The target is a cullin neddylation domain-containing protein from Kingdonia uniflora, possibly just one domain of it. Its site is largely helical, with neighboring strand and loop residues, and the binder is a nanobody.

Target sequence: MDFFEFNSKFTHTRTELKTPLLLTEEERWDKKTRIFEFINQNKTSEIDAMIIKVMKNHKVLAHQQLAKCVIELSKTFQPDEETIKKRIESLIEHRYMRRDELNDRKYWYVP

Starting nanobody: EVQLVESGGGVVQPGGSLRLSCVASRIISRIGIMAWYRQTPGNQRDWLATILSDGDAFYADSVKGRFTVSRDNAKNTVYLQMNSLRPEDTALYYCRDPINDYWGQGTLVTVSS

Predicted complex (target, then binder):
């Protein structure tokens, strides 16, 4: 019998016996949730950037004109109209754009 | 190399007309949304008109009613018909492909007596 089993010293020298790949089910669910949130935030950021680009270039646009431009600029996915509407509302709330005083379906770029 | 080529610029009297063309390279297999801009010396480029792939178009207030943008998808070409030209329309005119971020080299329009 070769007696190298007393390599417990190797085990003890490694002060962090970490098996970070062994996740609990709660940890796996949390990680999936964070990845999903990251992907959704990236899509939101892309839509916001396209809206700002279009509004900066045109200064003033009606809703349908803006939405059509954003859809045609999207190379990788086709945002639906409800998603574009939500992003427009968010950009208005954060003062990147404003509604026209007479026509609430017309927007102005805010520098 | 060169993906957009404008043409049709020249010298014209006030009240006159010009038609500009913008031809996209065959490497751009089908043009989508396209736009026209102009630039005077010392100023930034001003947006004039946008035309969507379905032919729907919209214009800056400064040119509305005088300029008309159109497209011929079979020729990968957009046009800018400029009527009732004024001295303040003197500028270098560019077409743009905003999807691919291409600009043409520009075509000069001079409106003078």
């Amino acid at each position: 019998m070769d007696f190298f089993e007393f390599n417990s010293k190797f085990t003890h020298t490694r002060t962090e016996l970490k098996t970070p790949l062994l996740l609990t089910e709660e940890e796996r669910w949390d990680k999936k949730t964070r990845i999903f949130e990251f992907i959704n935030q990236n899509k939101t950021s892309e839509i916001d950037a396209m809206i700002i680009k279009v509004m900066k270039n045109h200064k003033v646009l009606a809703h349908q004109q803006l939405a059509k431009c954003v859809i045609e600029l999207s190379k990788t996915f086709q945002p639906d109209e409800e998603t574009i509407k939500k992003r427009i509302e968010s950009l208005i709330e954060h003062r990147y754009m404003r509604r026209d005083e007479l026509n609430d379906r017309k927007y102005w770029y805010v520098p | 190399e060169v993906q957009l080529v404008e043409s049709g610029g020249g010298v014209v009297q006030p009240g006159g007309s010009l038609r500009l063309s913008c031809v996209a390279s065959r490497i751009i297999s089908r043009i989508g949304i396209m736009a026209w801009y102009r630039q005077t010396p010392g100023n930034q480029r001003d947006w004039l008109a946008t035309i969507l792939s379905d032919g729907d178009a919209f214009y800056a207030d400064s040119v509305k009613g005088r300029f008309t943008v159109s497209r011929d998808n079979a020729k990968n070409t957009v046009y800018l018909q400029m009527n009732s030209l004024r001295p303040e329309d003197t500028a270098l005119y560019y077409c743009r492909d905003p999807i691919n971020d291409y600009w043409g080299q520009g075509t000069l329009v001079t409106v003078s007596s």

Numbering runs sequentially along each chain, not by an antibody scheme. All structures and binding effects here come from calculation rather than experiment.

On the target, the site runs from Lys53, Asn57 and His58 through Leu61 to Gln65, Lys68, Cys69, Glu72, Leu73 and Lys75. Each round alters the incumbent, the best design so far. Swaps always refer to the nanobody.

Round 1 tries N100Y in CDR3, where Asn100 only grazes the target's Lys75. The variant ties with the incumbent in silico and is not kept. Tyrosine also just brushes Lys75, suggesting that this position lies at the margin of the interface.

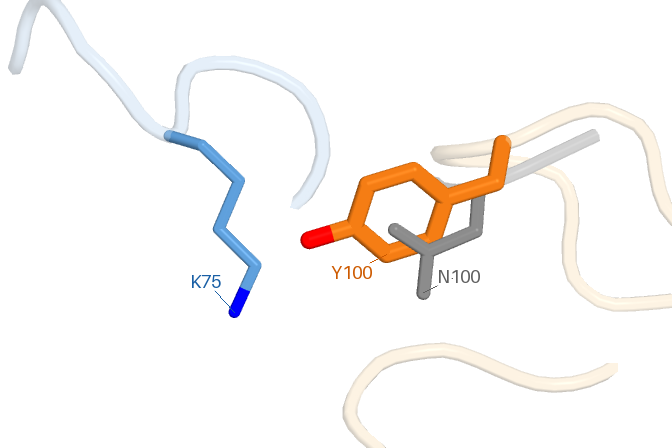
N100Y is shown near the target's Lys75, with the old side chain gray, the new one orange and target residues blue. The close-ups each come from a single predicted structure, whose polar contacts are dashed; the text counts only contacts that most of the models share.

Round 2 combines F58Y/I99L. Phe58, in CDR2, rests against the target's His58, Leu61, Gln65 and Cys69, while Ile99, in CDR3, contacts Leu73 and Lys75 and makes a backbone hydrogen bond to the latter. The pair is expected to hurt badly. No reliable binding pose emerges. The added hydroxyl may fit poorly in a partly nonpolar patch, but neither swap can be blamed alone.

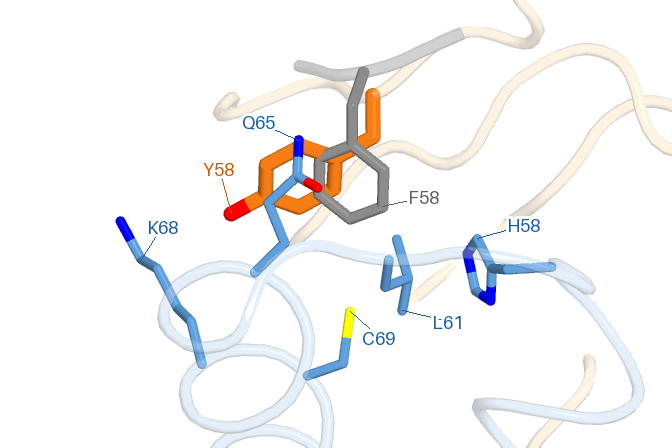
F58Y is shown with the target's His58, Leu61, Gln65, Lys68 and Cys69.

In round 3, F58L/D101E changes the same phenylalanine along with CDR3's Asp101, which forms a salt bridge with the target's Lys53. This variant underperforms by a wide margin in silico, and its placement is uncertain. Glutamate preserves the charge and leucine the hydrophobicity, so altered shape at either position could be responsible.

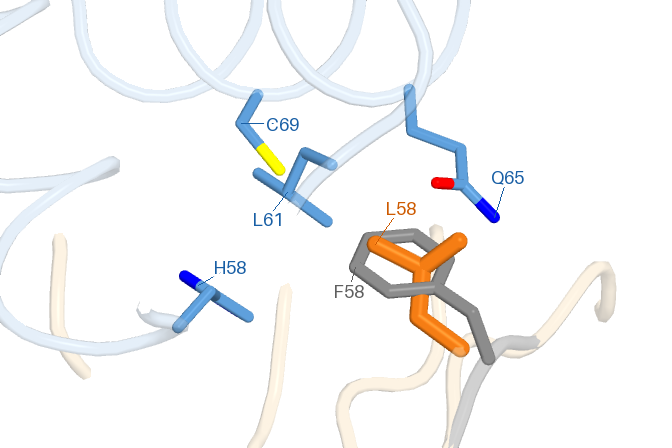
F58L, overlaid on the earlier design's pose, appears with the target's His58, Leu61, Gln65 and Cys69.

Round 4 makes the CDR2 swap S53V. Ser53 hydrogen-bonds to the target's Glu72 through both backbone and side chain. The swap is expected to hurt severely, and the complex cannot be modelled with confidence. Valine has no hydroxyl to offer the carboxylate, and its branched side chain may also crowd the backbone bond.

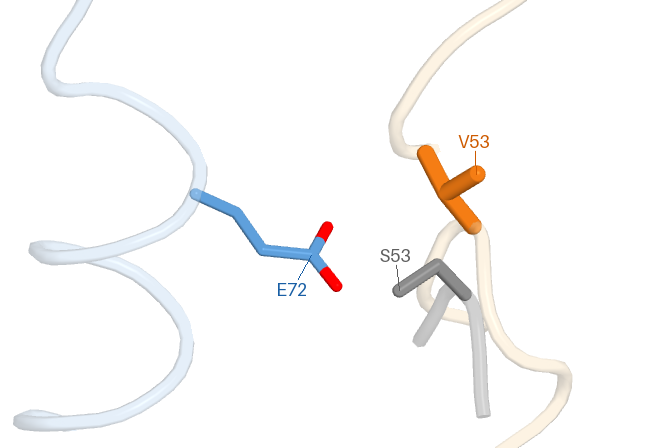
S53V is shown beside the target's Glu72.

Round 5 pairs G32W/F58Q. Gly32, in CDR1, lies at the fringe of the target's Glu72, and Phe58 covers the patch around Leu61. In silico, the pair greatly underperforms. With no dependable pose, both the bulk of tryptophan and the polarity of glutamine remain possible causes.

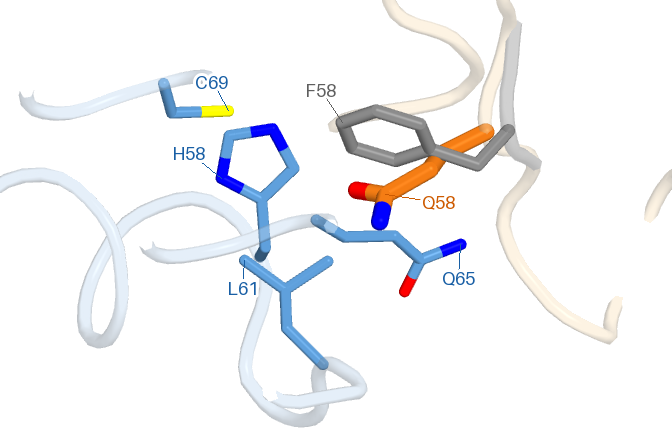
F58Q, superimposed on the earlier design's pose, appears with the target's His58, Leu61, Gln65 and Cys69.

Round 6 tests I33V in CDR1. Ile33 leans on the target's Cys69 and Glu72, with a backbone hydrogen bond to Glu72. The variant underperforms in silico. Valine touches Glu72 and Leu73 but loses Cys69 and the hydrogen bond, so it may seat the loop less well against the helix.

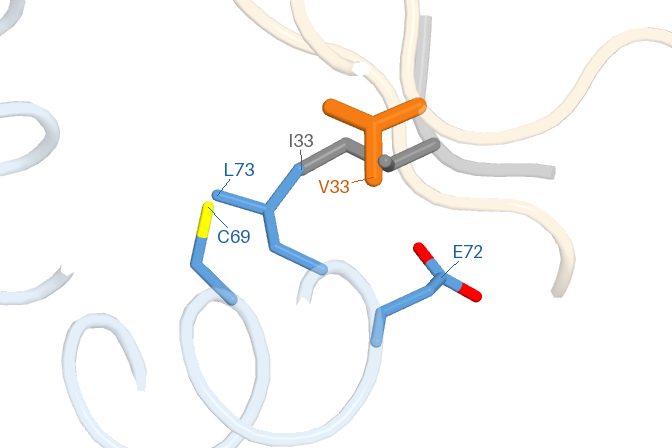
I33V is shown with the target's Cys69, Glu72 and Leu73.

Round 7 applies F58L alone, replacing the ring that meets the target's His58, Leu61, Gln65 and Cys69. It is expected to hurt a great deal, and no credible pose is found. This swap would suffice to explain round 3. Hydrophobicity is apparently not enough here, and the patch seems to need a broad, flat ring.

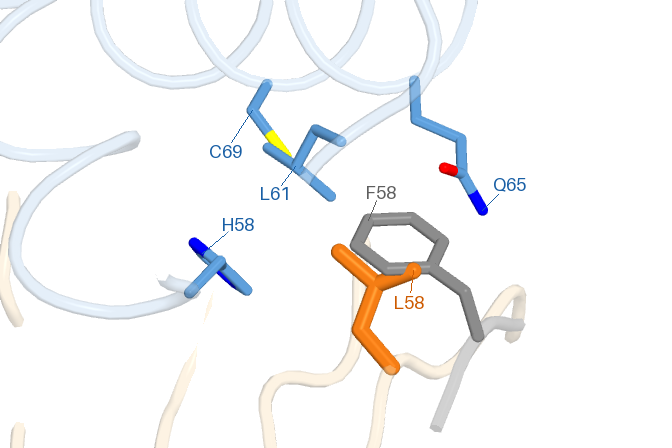
F58L is shown with the target's His58, Leu61, Gln65 and Cys69.

Round 8 introduces D56Y in CDR2, where Asp56 forms a salt bridge with the target's Lys68. The variant outperforms in silico and becomes the incumbent. Tyr56 lies against Lys68, and the framework's Tyr37 gains a hydrogen bond to the backbone of the target's Asn57. The binder's Arg96 is no longer close to the like-charged Lys53, while Ile99 stops nestling against Lys75. An aromatic ring can cover a lysine's hydrocarbon stem, which may be worth more than an exposed salt bridge, especially with the binder's Asp54 already pairing with that charge.

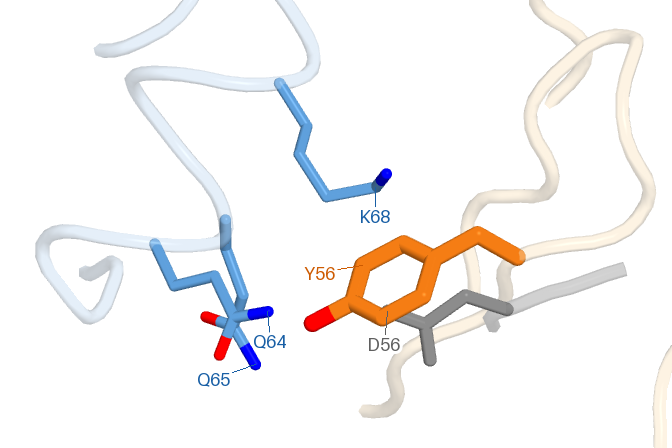
D56Y is shown with the target's Gln64, Gln65 and Lys68.

Round 9 turns to CDR3 with I99L/N100R. Ile99 now touches the target's Leu73 and makes a backbone hydrogen bond to Lys53, while Asn100 has no consistent partner. The pair makes no appreciable difference in silico, so the incumbent stays. Leu99 contacts Leu73 and Lys75, and Arg100 finds no lasting contact. Leucine seems an adequate substitute, which points to F58Y as the likelier problem in round 2.

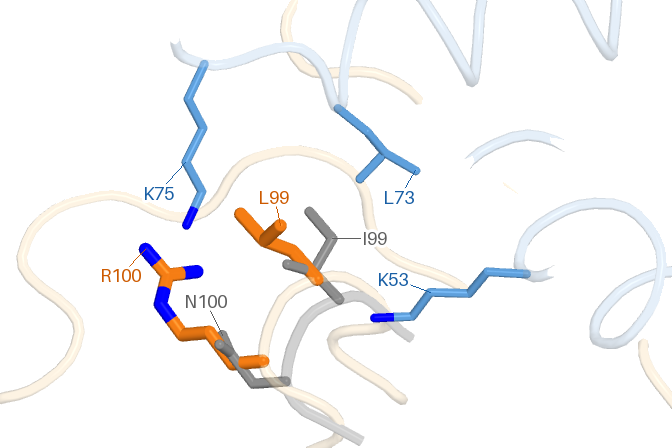
I99L/N100R is shown with the target's Lys53, Leu73 and Lys75.

In round 10, P98D replaces a CDR3 proline that, in this incumbent, only skims the target's Lys53 and Asn57. The swap is expected to help and is carried forward. Asp98 makes a backbone hydrogen bond to Lys53, although Ile99 loses its contact with Leu73. Because the new bond uses the backbone, release from proline's rigid ring may matter more than the added charge.

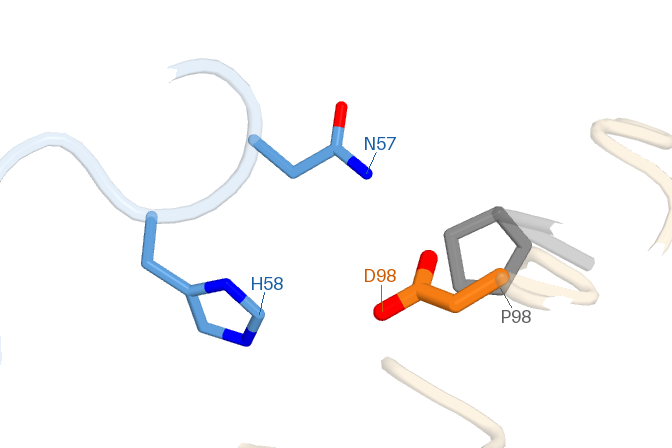
P98D is shown with the target's Asn57 and His58.

Round 11 revisits I33V, with Ile33 now touching the target's Cys69, Glu72 and Leu73. The variant underperforms the incumbent in silico. Valine again keeps Glu72 and Leu73 but misses Cys69, and the binder's Leu52 loses contact with Glu72. As before, valine seems to sit less well on this stretch of helix.

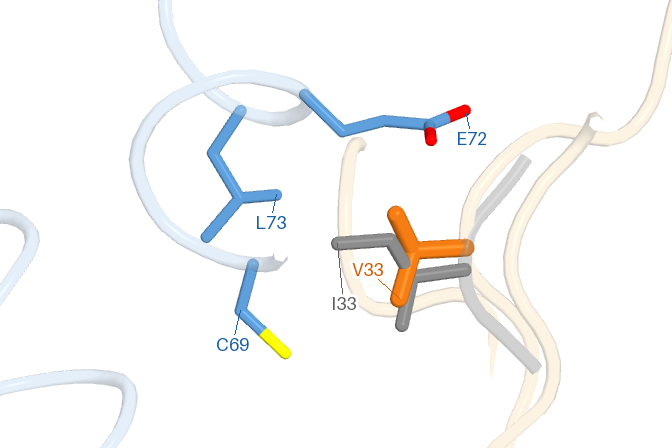
I33V is shown in the updated design with the target's Cys69, Glu72 and Leu73.

Round 12 combines I33A/D98L, replacing the isoleucine on the target's Cys69, Glu72 and Leu73 and the aspartate whose backbone bonds to Lys53. Together they outperform in silico, giving a new incumbent. Ala33 touches Glu72 and makes a backbone hydrogen bond to it, while Leu98 lightly brushes Lys53, Asn57, His58 and Leu73. Elsewhere, the binder's Leu52 picks up Cys69 as Phe58 lets it go, Ile99 regains Leu73, and the framework's Asp61 forms a salt bridge with the target's Lys106. The interface appears to resettle, and neither swap can take sole credit. Alanine's presence does suggest that valine's trouble is not simply its smaller size.

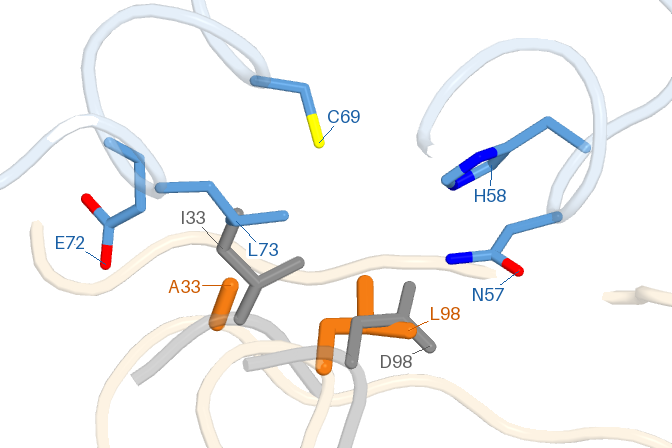
I33A/D98L is shown with the target's Asn57, His58, Cys69, Glu72 and Leu73.

Round 13 tries F58Q by itself, with Phe58 now resting on the target's His58, Leu61 and Gln65. The swap is expected to hurt heavily, and the model settles on no trustworthy pose. A flexible polar amide probably cannot replace the ring's nonpolar face. This may also account for round 5, leaving the effect of G32W unknown.

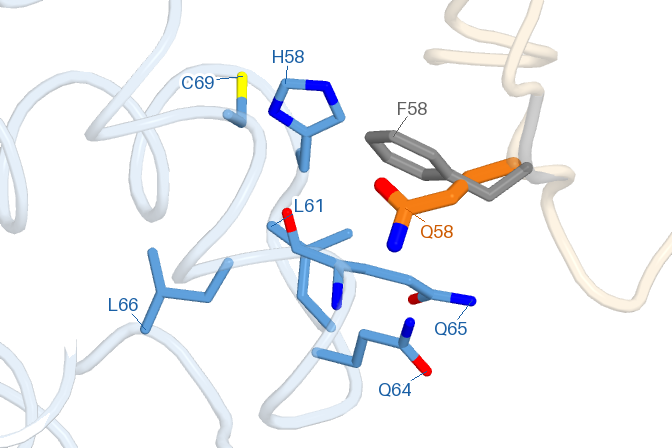
F58Q, laid over the earlier design's pose, appears with target residues including His58, Leu61, Gln65 and Cys69.

Round 14 makes L98P, at a leucine only loosely touching the target's Lys53, Asn57, His58 and Leu73. The variant underperforms sharply in silico. Proline still grazes Lys53 and Asn57, and the binder's Phe58 recovers Cys69. These small contact changes do not explain so large an effect. Since both aspartate and leucine fare better than proline, a constraint on CDR3's backbone is a plausible cause.

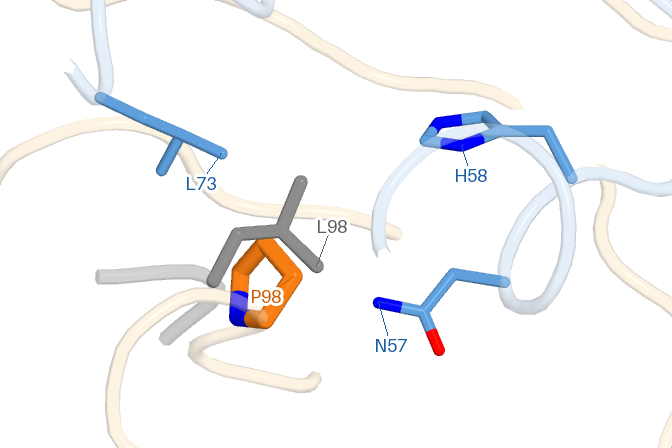
L98P is shown with the target's Asn57, His58 and Leu73.

Round 15 places L52W/D54W in CDR2. Leu52 sits among the target's Lys68, Cys69 and Glu72, and Asp54 forms a salt bridge with Lys68. The pair is expected to hurt greatly, leaving the binding geometry unresolved. The tryptophans may overcrowd the helix, and the salt bridge is no longer possible, but these effects cannot be separated.

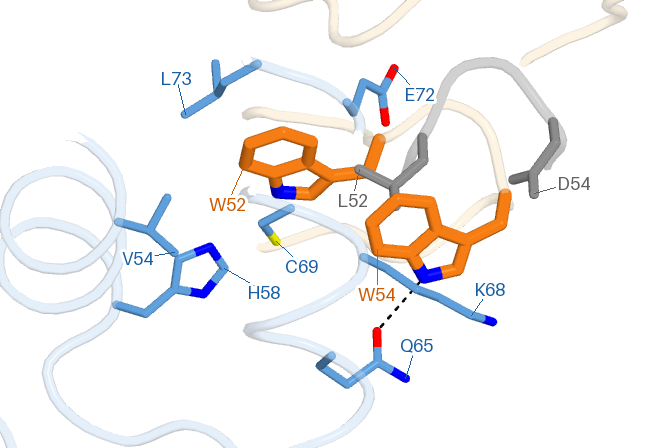
L52W/D54W is shown with target residues including Gln65, Lys68, Cys69 and Glu72.

Round 16 tests Y56N, where the tyrosine lies along the target's Gln65 and Lys68. In silico, it underperforms. Asparagine scarcely reaches Lys68, and the binder's Asp54 loses its salt bridge to that residue. The ring may therefore both cover the lysine and hold it in place for Asp54, which neither short polar replacement nor mere removal of charge is likely to achieve.

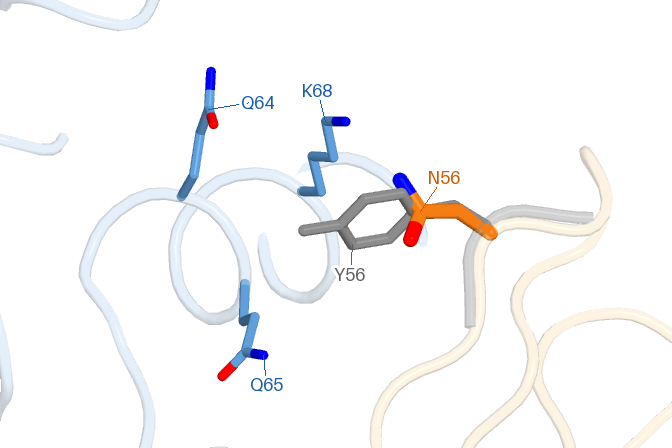
Y56N is shown with the target's Gln64, Gln65 and Lys68.

Round 17 joins L52F/D101Q. Leu52 contacts the target's Lys68, Cys69 and Glu72, while Asp101 now has only a glancing contact with Lys53. The variant falls far short, underperforming in silico with no convincing pose. As in round 15, an aromatic residue at position 52 may be too bulky, though the accompanying swap leaves this unproven.

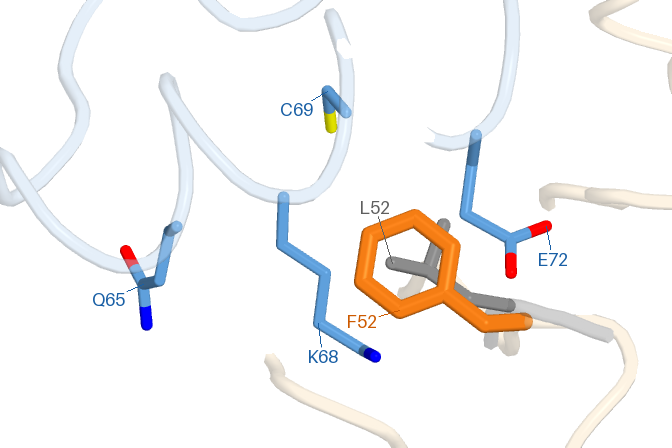
L52F is shown with the target's Gln65, Lys68, Cys69 and Glu72.

The best design overall is the incumbent from round 12, which differs from the start by I33A/D56Y/P98L. It far outperforms the starting nanobody in silico, and its interface is predicted with confidence.

Final nanobody: EVQLVESGGGVVQPGGSLRLSCVASRIISRIGAMAWYRQTPGNQRDWLATILSDGYAFYADSVKGRFTVSRDNAKNTVYLQMNSLRPEDTALYYCRDLINDYWGQGTLVTVSS

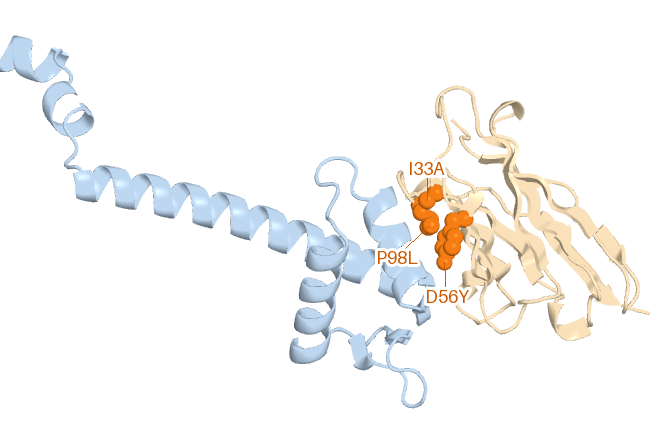
The whole final complex is shown with the target pale blue, the binder pale orange and the side chains that differ from the start as orange spheres.

For this target, the predictions favor an interface centered on CDR2. Phe58 supplies a nonpolar ring for the target's His58, Leu61 and Gln65, and Ser53 a small hydrogen-bond donor for Glu72. The target's Lys68 is best served by an aromatic Tyr56 alongside an acidic Asp54, with a moderately sized aliphatic Leu52 against Lys68, Cys69 and Glu72.

Around this core, the models favor Ala33 at the target's Glu72 in combination with Leu98, and an aliphatic residue at position 99 for Leu73. The binder's Trp47 and Thr50 meet the target's His58, Tyr37 and Arg96 hydrogen-bond to Asn57, and Asp61 pairs with Lys106, though none of these five is varied. Position 100 seems to offer little.

The predictions argue against replacing the binder's Phe58, against valine at 33 or 53, against short polar residues at 56 and against proline at 98. More tentatively, they also discourage large aromatic side chains at 52.